# Exploring a minibinder against a Chamaesiphon acyltransferase

The target is 1-acyl-sn-glycerol-3-phosphate acyltransferase from Chamaesiphon.

Target sequence: MSRSREPFINLVFYHAFKQTLINPFFYLYLKGKVEGTEHIPKTGGFVVVCNHGSNFDPPLLSAAILRPVAYMAKEELFKVPIFKQAIKLYGAYPVKRGAVDRTTIKTALAYLEEGWGAGIFLSGTRTADGKVVNPQPGAALIAAKAQVPILPVCLWGTHLLEQKGKKYPQATPVTIRIAQLIDPPASTKRSELDRVTDICTTKINQLHDLGR

Starting binder: SFREELKRWLKAMEKSDDEELRRLAKAISKAFDDYDPSLEEQFWMAAMILNFLRYKVYRERLRRRRR

In silico complex, binder last:
């Protein structure tokens, strides 16, 4: 295939796909709001840490964070072999029971080495009100091993998207707030991982308290 | 509908000059043929396509800096 046409075609597909499918859903249907996009690293790997309020959080983060970021996906999405193959190639990694295990860490590190961001939910599981409770050190560990910055992101309103008996996300306002980068832990020592995890948790919960 | 619009984009991407994009689009299209993806799965499919395209644009930008 001609390499001189490939970059232009991908740029056209990117903008057209985003403008005709992604942006109408996020900005018009969900009345989405994004703050702090200036904090997103222009280049290099980074770890996105966020709260988790709904199964739609990774697609929503993809709408807001304008860098390639691989997100944790529940293992059930990987049951069909063809879909599983496609997902593994293009920016998702399965997690078992919401845990950041050795396989998850290895996969995230591989994405970071290729210049992707790696998206990790601090609680590992969704929380009822969207606040971070019982944060886990997995994100800090990955950032420490890769020595890349951490981008804290707060998802507000996503815990209201999934209503009982509804097949489609409810049209409820969503706000995504992106905080300033945090330096990775200096080492993988538990005290360093806990210190950085606490900083991320405090920042994300402060942003969540701002509301809409 | 989101489903119909996504499928329309998949057909267009299956004809792309980019072999990796064609492979991604064909794999997702086969998922629609083989089973009825849930809305959550469709949103993930859209996010994967978006991230793939972002990665291609990002890598081309980095390539241009080295020239």
């Amino acid at each position: 295939m001609s390499r001189s046409r490939e970059p232009f075609i991908n740029l056209v597909f990117y903008h057209a796909f985003k403008q005709t499918l992604i942006n109408p859903f996020f900005y018009l249907y969900l009345k989405g709001k994004v703050e702090g996009t200036e904090h997103i690293p222009k280049t290099g790997g980074f770890v996105v840490v966020c709260n988790h309020g709904s199964n739609f959080d990774p697609p929503l983060l993809s709408a807001a964070i304008l860098r390639p970021v691989a997100y944790m996906a529940k293992e059930e999405l990987f049951k069909v072999p063809i879909f599983k193959q496609a997902i593994k190639l293009y920016g998702a990694y399965p997690v078992k029971r919401g845990a950041v295990d050795r396989t998850t860490i290895k996969t995230a590190l591989a994405y970071l080495e290729e210049g992707w961001g790696a998206g990790i939910f601090l609680s590992g599981t969704r929380t009822a009100d969207g606040k971070v409770v019982n944060p886990q050190p997995g994100a800090a560990l990955i950032a420490a091993k890769a020595q890349v910055p951490i981008l804290p992101v707060c998802l507000w309103g996503t815990h209201l998207l999934e209503q009982k008996g509804k097949k489609y996300p409810q049209a409820t306002p969503v706000t995504i707030r992106i905080a300033q980068l945090i330096d990775p832990p200096a080492s993988t020592k538990r005290s360093e991982l806990d210190r950085v995890t606490d900083i991320c948790t405090t920042k994300i919960n402060q942003l969540h308290d701002l509301g809409r | 509908s989101f489903r119909e619009e996504l499928k329309r984009w998949l057909k267009a991407m299956e004809k792309s000059d980019d072999e990796e994009l064609r492979r991604l689009a064909k794999a997702i299209s086969k998922a629609f043929d083989d089973y009825d993806p849930s809305l959550e799965e469709q949103f993930w499919m859209a996010a994967m396509i978006l991230n793939f395209l972002r990665y291609k644009v990002y890598r081309e930008r980095l390539r241009r800096r080295r020239r």

All structures and binding effects described here are computed, not measured.

## 1. L50Y, Y58E and E60L

Binder L50 rests against target Y14, F17, K18, I22 and S62. Binder Y58 contacts target T43, R67 and P68 and hydrogen-bonds to the G44 backbone, while E60 meets target P7. The variant ranks worse than the start. Y50 keeps its neighbours and L60 shifts to target F8. E58 forms a salt bridge with target R67 but loses T43 and G44, possibly a poor exchange.

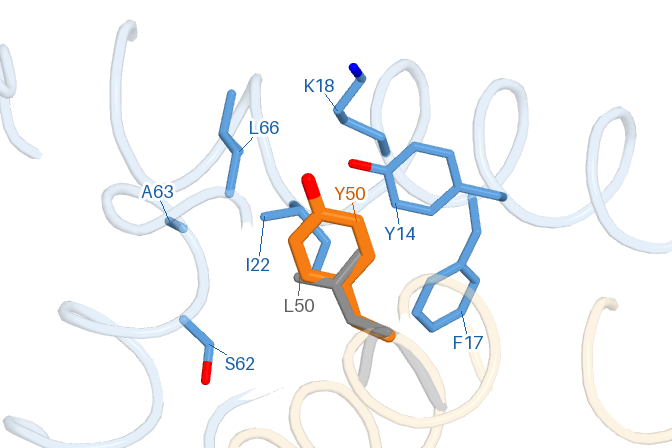
L50Y, old side chain gray and new orange, with target residues including Y14, F17 and I22 in blue. Dashes in these pictures mark polar contacts in a single prediction; only those that persist from model to model count as bonds in the text.

## 2. R65I

Near the binder's C-terminus, R65 grazes target T43. The ranking is essentially unchanged, and the start remains the current lead. Isoleucine finds no lasting partner, suggesting this position contributes little.

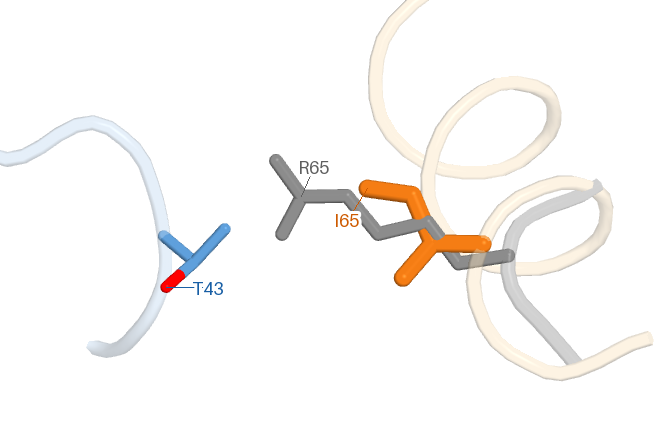
R65I beside target T43.

## 3. E20R, A27E and K56R

Binder E20 touches and hydrogen-bonds to target Y90, A27 brushes target I82 and A86, and K56 meets target N10. These changes are expected to hurt. R20 loses steady contact, while E27 and R56 only skim the target, so the variant seems to give up interactions without replacing them.

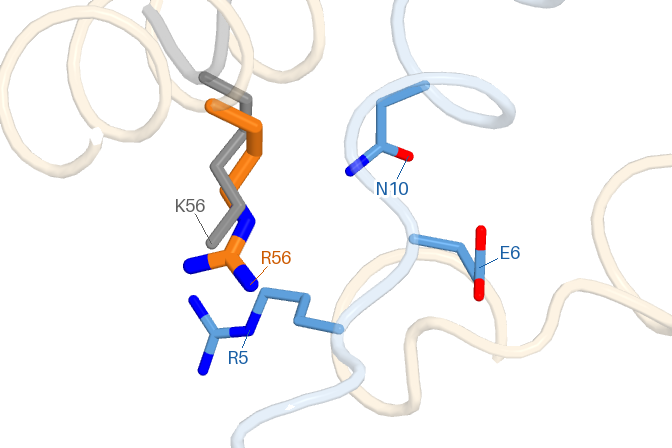
K56R with target R5, E6 and N10.

## 4. M45I, N51I and L53D

In binder helix 3, M45 touches target F83, N51 hydrogen-bonds to target S62 and the V69 backbone, and L53 contacts target N10, F13 and Y14. The predicted loss is large, and the binder cannot be placed reliably. Removing hydrogen bonds or putting a charge against aromatic rings could be responsible.

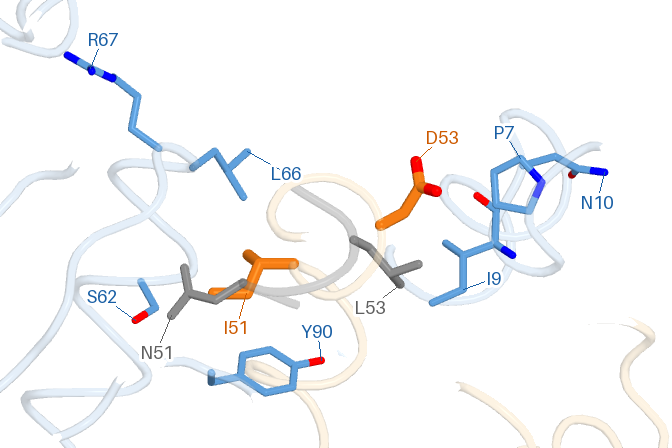
N51I and L53D with target residues including N10, S62 and Y90.

## 5. I49V

Binder I49, in helix 3, leans on target F17. The variant is predicted to bind more tightly and becomes the current lead. Valine, one carbon smaller, still reaches the same ring. It may fit more comfortably, but the contacts do not explain the gain.

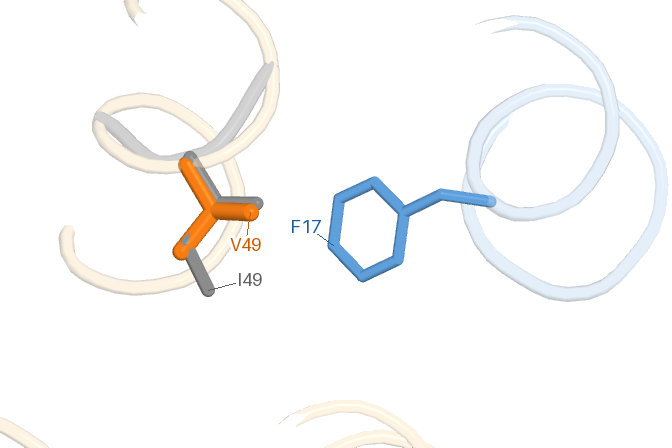
I49V beside target F17.

## 6. M13P, D18T and L24Q

Binder M13 contacts target F13 and F17, loop residue D18 hydrogen-bonds to target N10, and L24 touches target Y90. The variant ranks far below the current lead, with no dependable bound structure. Proline lacks a backbone amide hydrogen and may disrupt helix 1, though its effect is not isolated.

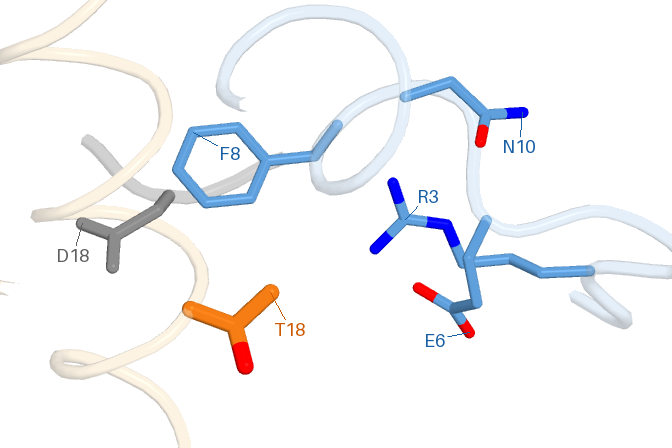
D18T with target R3, E6, F8 and N10.

## 7. R23K, V49L and N51M

Binder R23 brushes target L89 and Y90, V49 meets target F17, and N51 hydrogen-bonds to target S62 and V69. By the model, this variant is much less likely to bind. L49 keeps its partner, but M51 makes neither hydrogen bond, and binder R54 loses its bonds to target Y14 and the S62 backbone. Disturbing this polar network is one plausible cause.

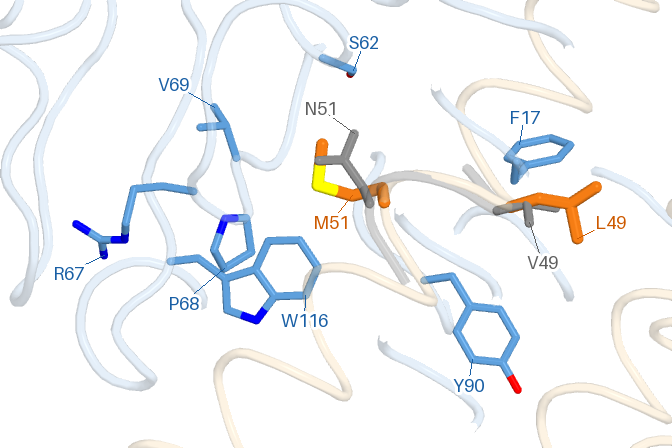
N51M and V49L with target residues including F17, S62 and V69.

## 8. Y55W

Binder Y55 lies against target P68 and W116 and hydrogen-bonds to the E114 backbone. The variant ranks about level, so the current lead stays. Tryptophan touches the same residues without the hydrogen bond, perhaps compensating with its broader ring.

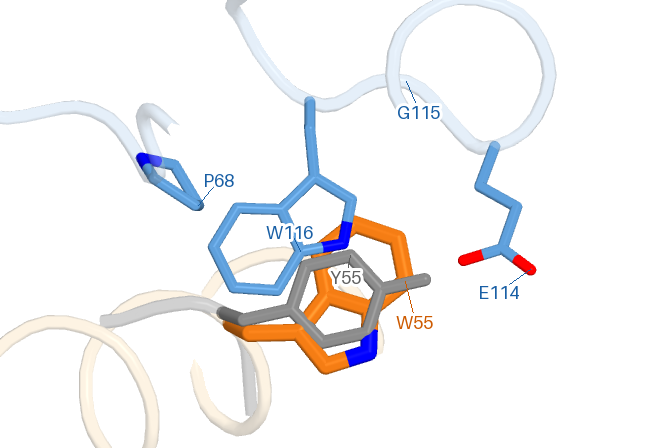
Y55W with target P68, E114, G115 and W116.

## 9. D18S, L24Y and L53R

Binder D18 sits by target E6 and N10, L24 by target Y90, and L53 against target F13 and Y14. The changes are expected to hurt badly, and no trustworthy complex emerges. As with aspartate earlier, a charge at position 53 may suit that aromatic surface poorly.

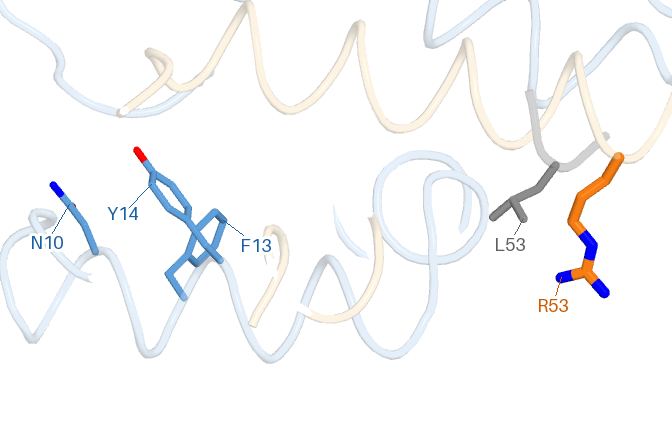
L53R with target N10, F13 and Y14.

## 10. F52K

In the current lead, F52 contacts target L89. The variant is predicted to bind more weakly. Lysine meets target Y90 instead, and binder A47 loses target P59. A flexible, charged chain probably covers this hydrophobic spot less well than a ring.

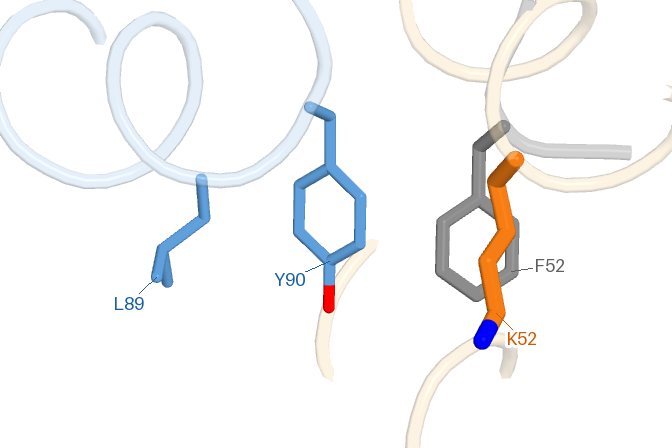
F52K with target L89 and Y90.

## 11. Y58I

Binder Y58 spans target T43, R67, P68 and G115, hydrogen-bonding to R67 and the G44 backbone. The result is a large predicted loss. Isoleucine retains only target R67 and P68, with neither bond. Tyrosine's reach and hydroxyl both appear useful, consistent with the earlier glutamate variant.

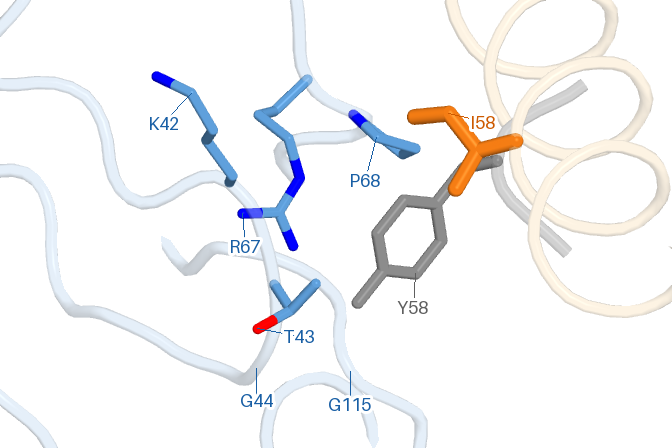
Y58I with target residues including T43, G44, R67 and P68.

## 12. L6V

In binder helix 1, L6 nestles against target F17 and L21. The variant ranks far worse. Valine loses target F17 and scarcely reaches L21. It is probably too short, and its branching near the backbone also suits helices less well.

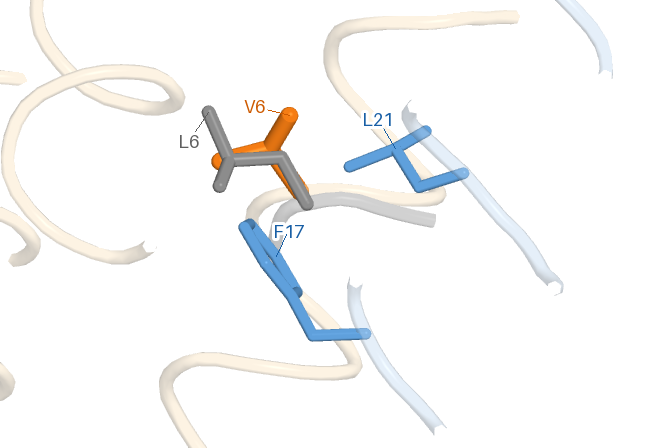
L6V with target F17 and L21.

## 13. A12M

Binder A12, also in helix 1, touches target F13. Predicted binding is about the same, and the change is not kept. Methionine only grazes that ring, so its extra length seems to go unused.

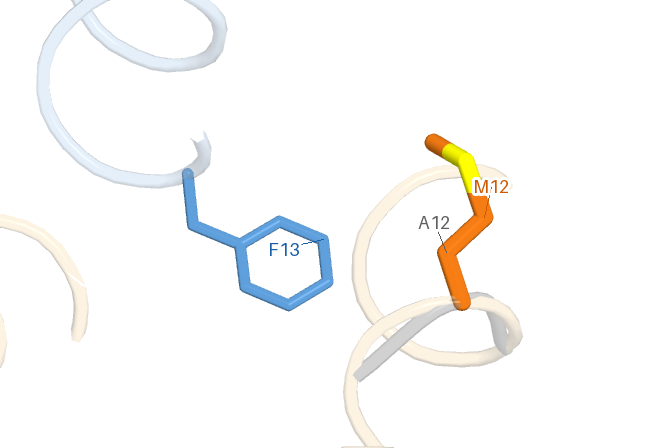
A12M beside target F13.

## 14. R54V

Binder R54 runs along target Y14, L66, R67 and P68, hydrogen-bonding to Y14 and the backbones of S62 and I65. Much weaker binding is predicted. Valine keeps the nonpolar contacts but none of the hydrogen bonds, which points to arginine's polar tip as the important part.

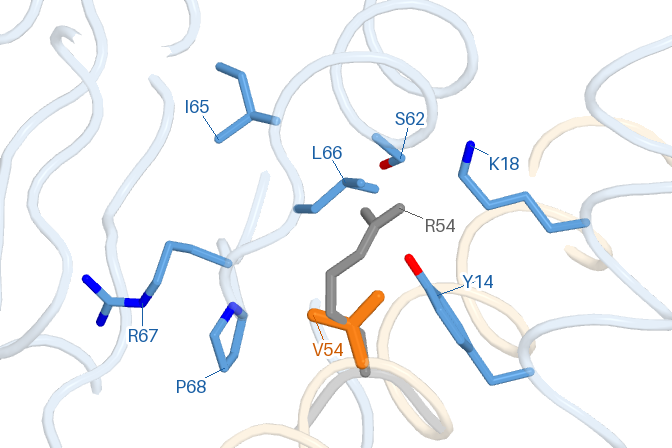
R54V with target residues including Y14, S62 and I65.

## 15. D34E, L39F and Y55R

Binder D34 has no regular target partner, L39 touches target Y168 and P169, and Y55 engages target P68, W116 and the E114 backbone. The variant ranks better and becomes the current lead. E34 stays off the interface, R55 preserves tyrosine's contacts and hydrogen bond, and F39 adds target F25 and F56. The added aromatic packing is a plausible explanation, but no change can be credited alone. Binder N51 loses its bond to target S62, so that bond appears dispensable.

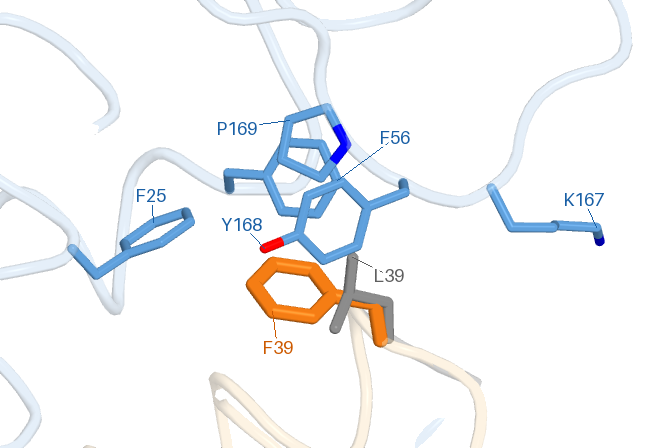
L39F with target F25, F56, K167, Y168 and P169.

## 16. E5M, M13F and L53S

Binder E5 touches target L21, M13 contacts target F13 and F17, and L53 meets target N10, F13 and Y14. A large predicted loss follows. M5 keeps its partner, but position 13 retains only target F17, and S53 only target Y14. Binder W9 and L21 also lose target F13, so uncovering that ring is a likely cost.

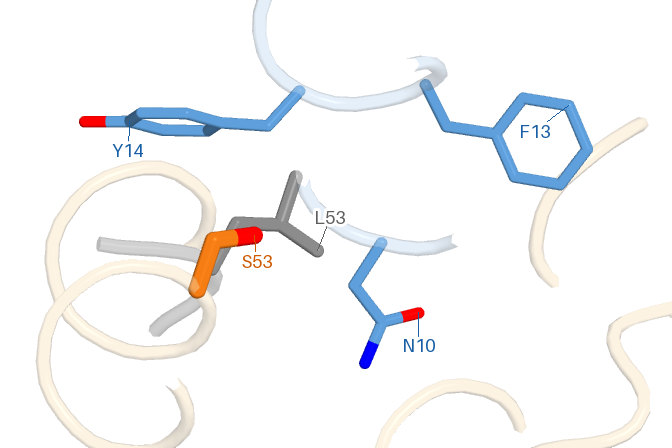
L53S with target N10, F13 and Y14.

## 17. F39Y, A46T and L53Y

Binder F39 contacts target F25, F56, Y168 and P169, A46 skims target F17, L21 and I22, and L53 meets target N10, F13 and Y14. The model finds this variant less likely to bind. T46 touches its neighbours more fully and Y53 keeps leucine's partners, but Y39 reaches only target K167 and Y168. Its hydroxyl may be unwelcome among the target's phenylalanines, though the other changes could contribute.

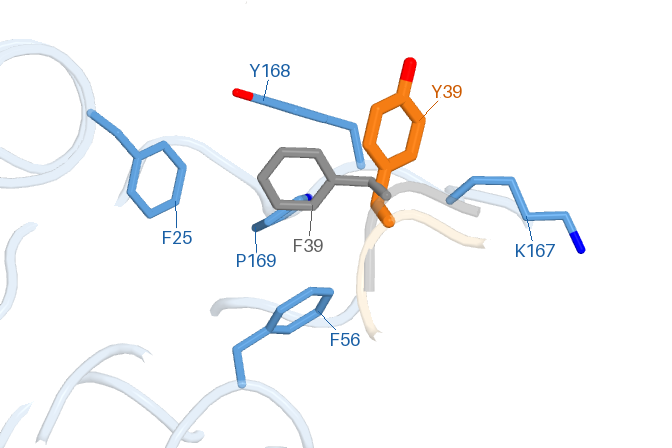
F39Y with target F25, F56, K167, Y168 and P169.

## The final design and what the target wants

Variant 15 is the best overall. It carries D34E, L39F, I49V and Y55R, ranks far better than the start, and has a confidently predicted interface.

Final binder: SFREELKRWLKAMEKSDDEELRRLAKAISKAFDEYDPSFEEQFWMAAMVLNFLRRKVYRERLRRRRR

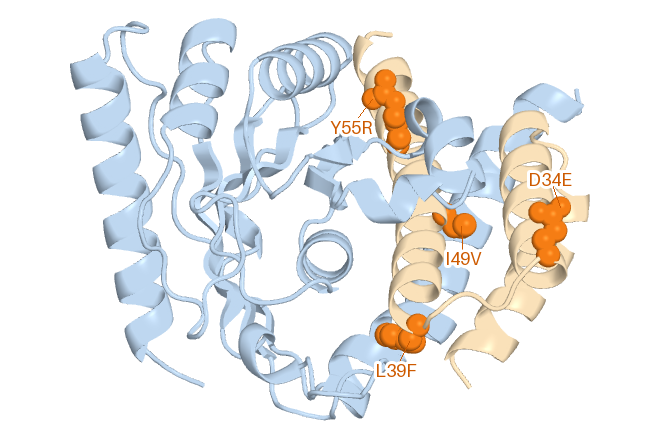
The final complex, target pale blue and binder pale orange, with side chains that differ from the start as orange spheres.

The predictions favor an interface carried by binder helix 3 with support from helix 1. Single changes give the clearest guidance: arginine at 54 and tyrosine at 58 to hydrogen-bond with the target backbone, leucine at 6 to reach target F17 and L21, phenylalanine over lysine at 52, and compact valine at 49.

Combined changes suggest, less firmly, phenylalanine at 39 beside target F25 and F56, asparagine at 51 for backbone hydrogen bonds, and methionine at 13 and leucine at 53 to cover target F13. Binder positions 12, 55 and 65 tolerate the replacements tried.

The predictions argue against shortening binder L6 or removing the hydrogen-bonding groups at 54 and 58. More tentatively, they disfavor charged or polar residues at 53 and proline within helix 1.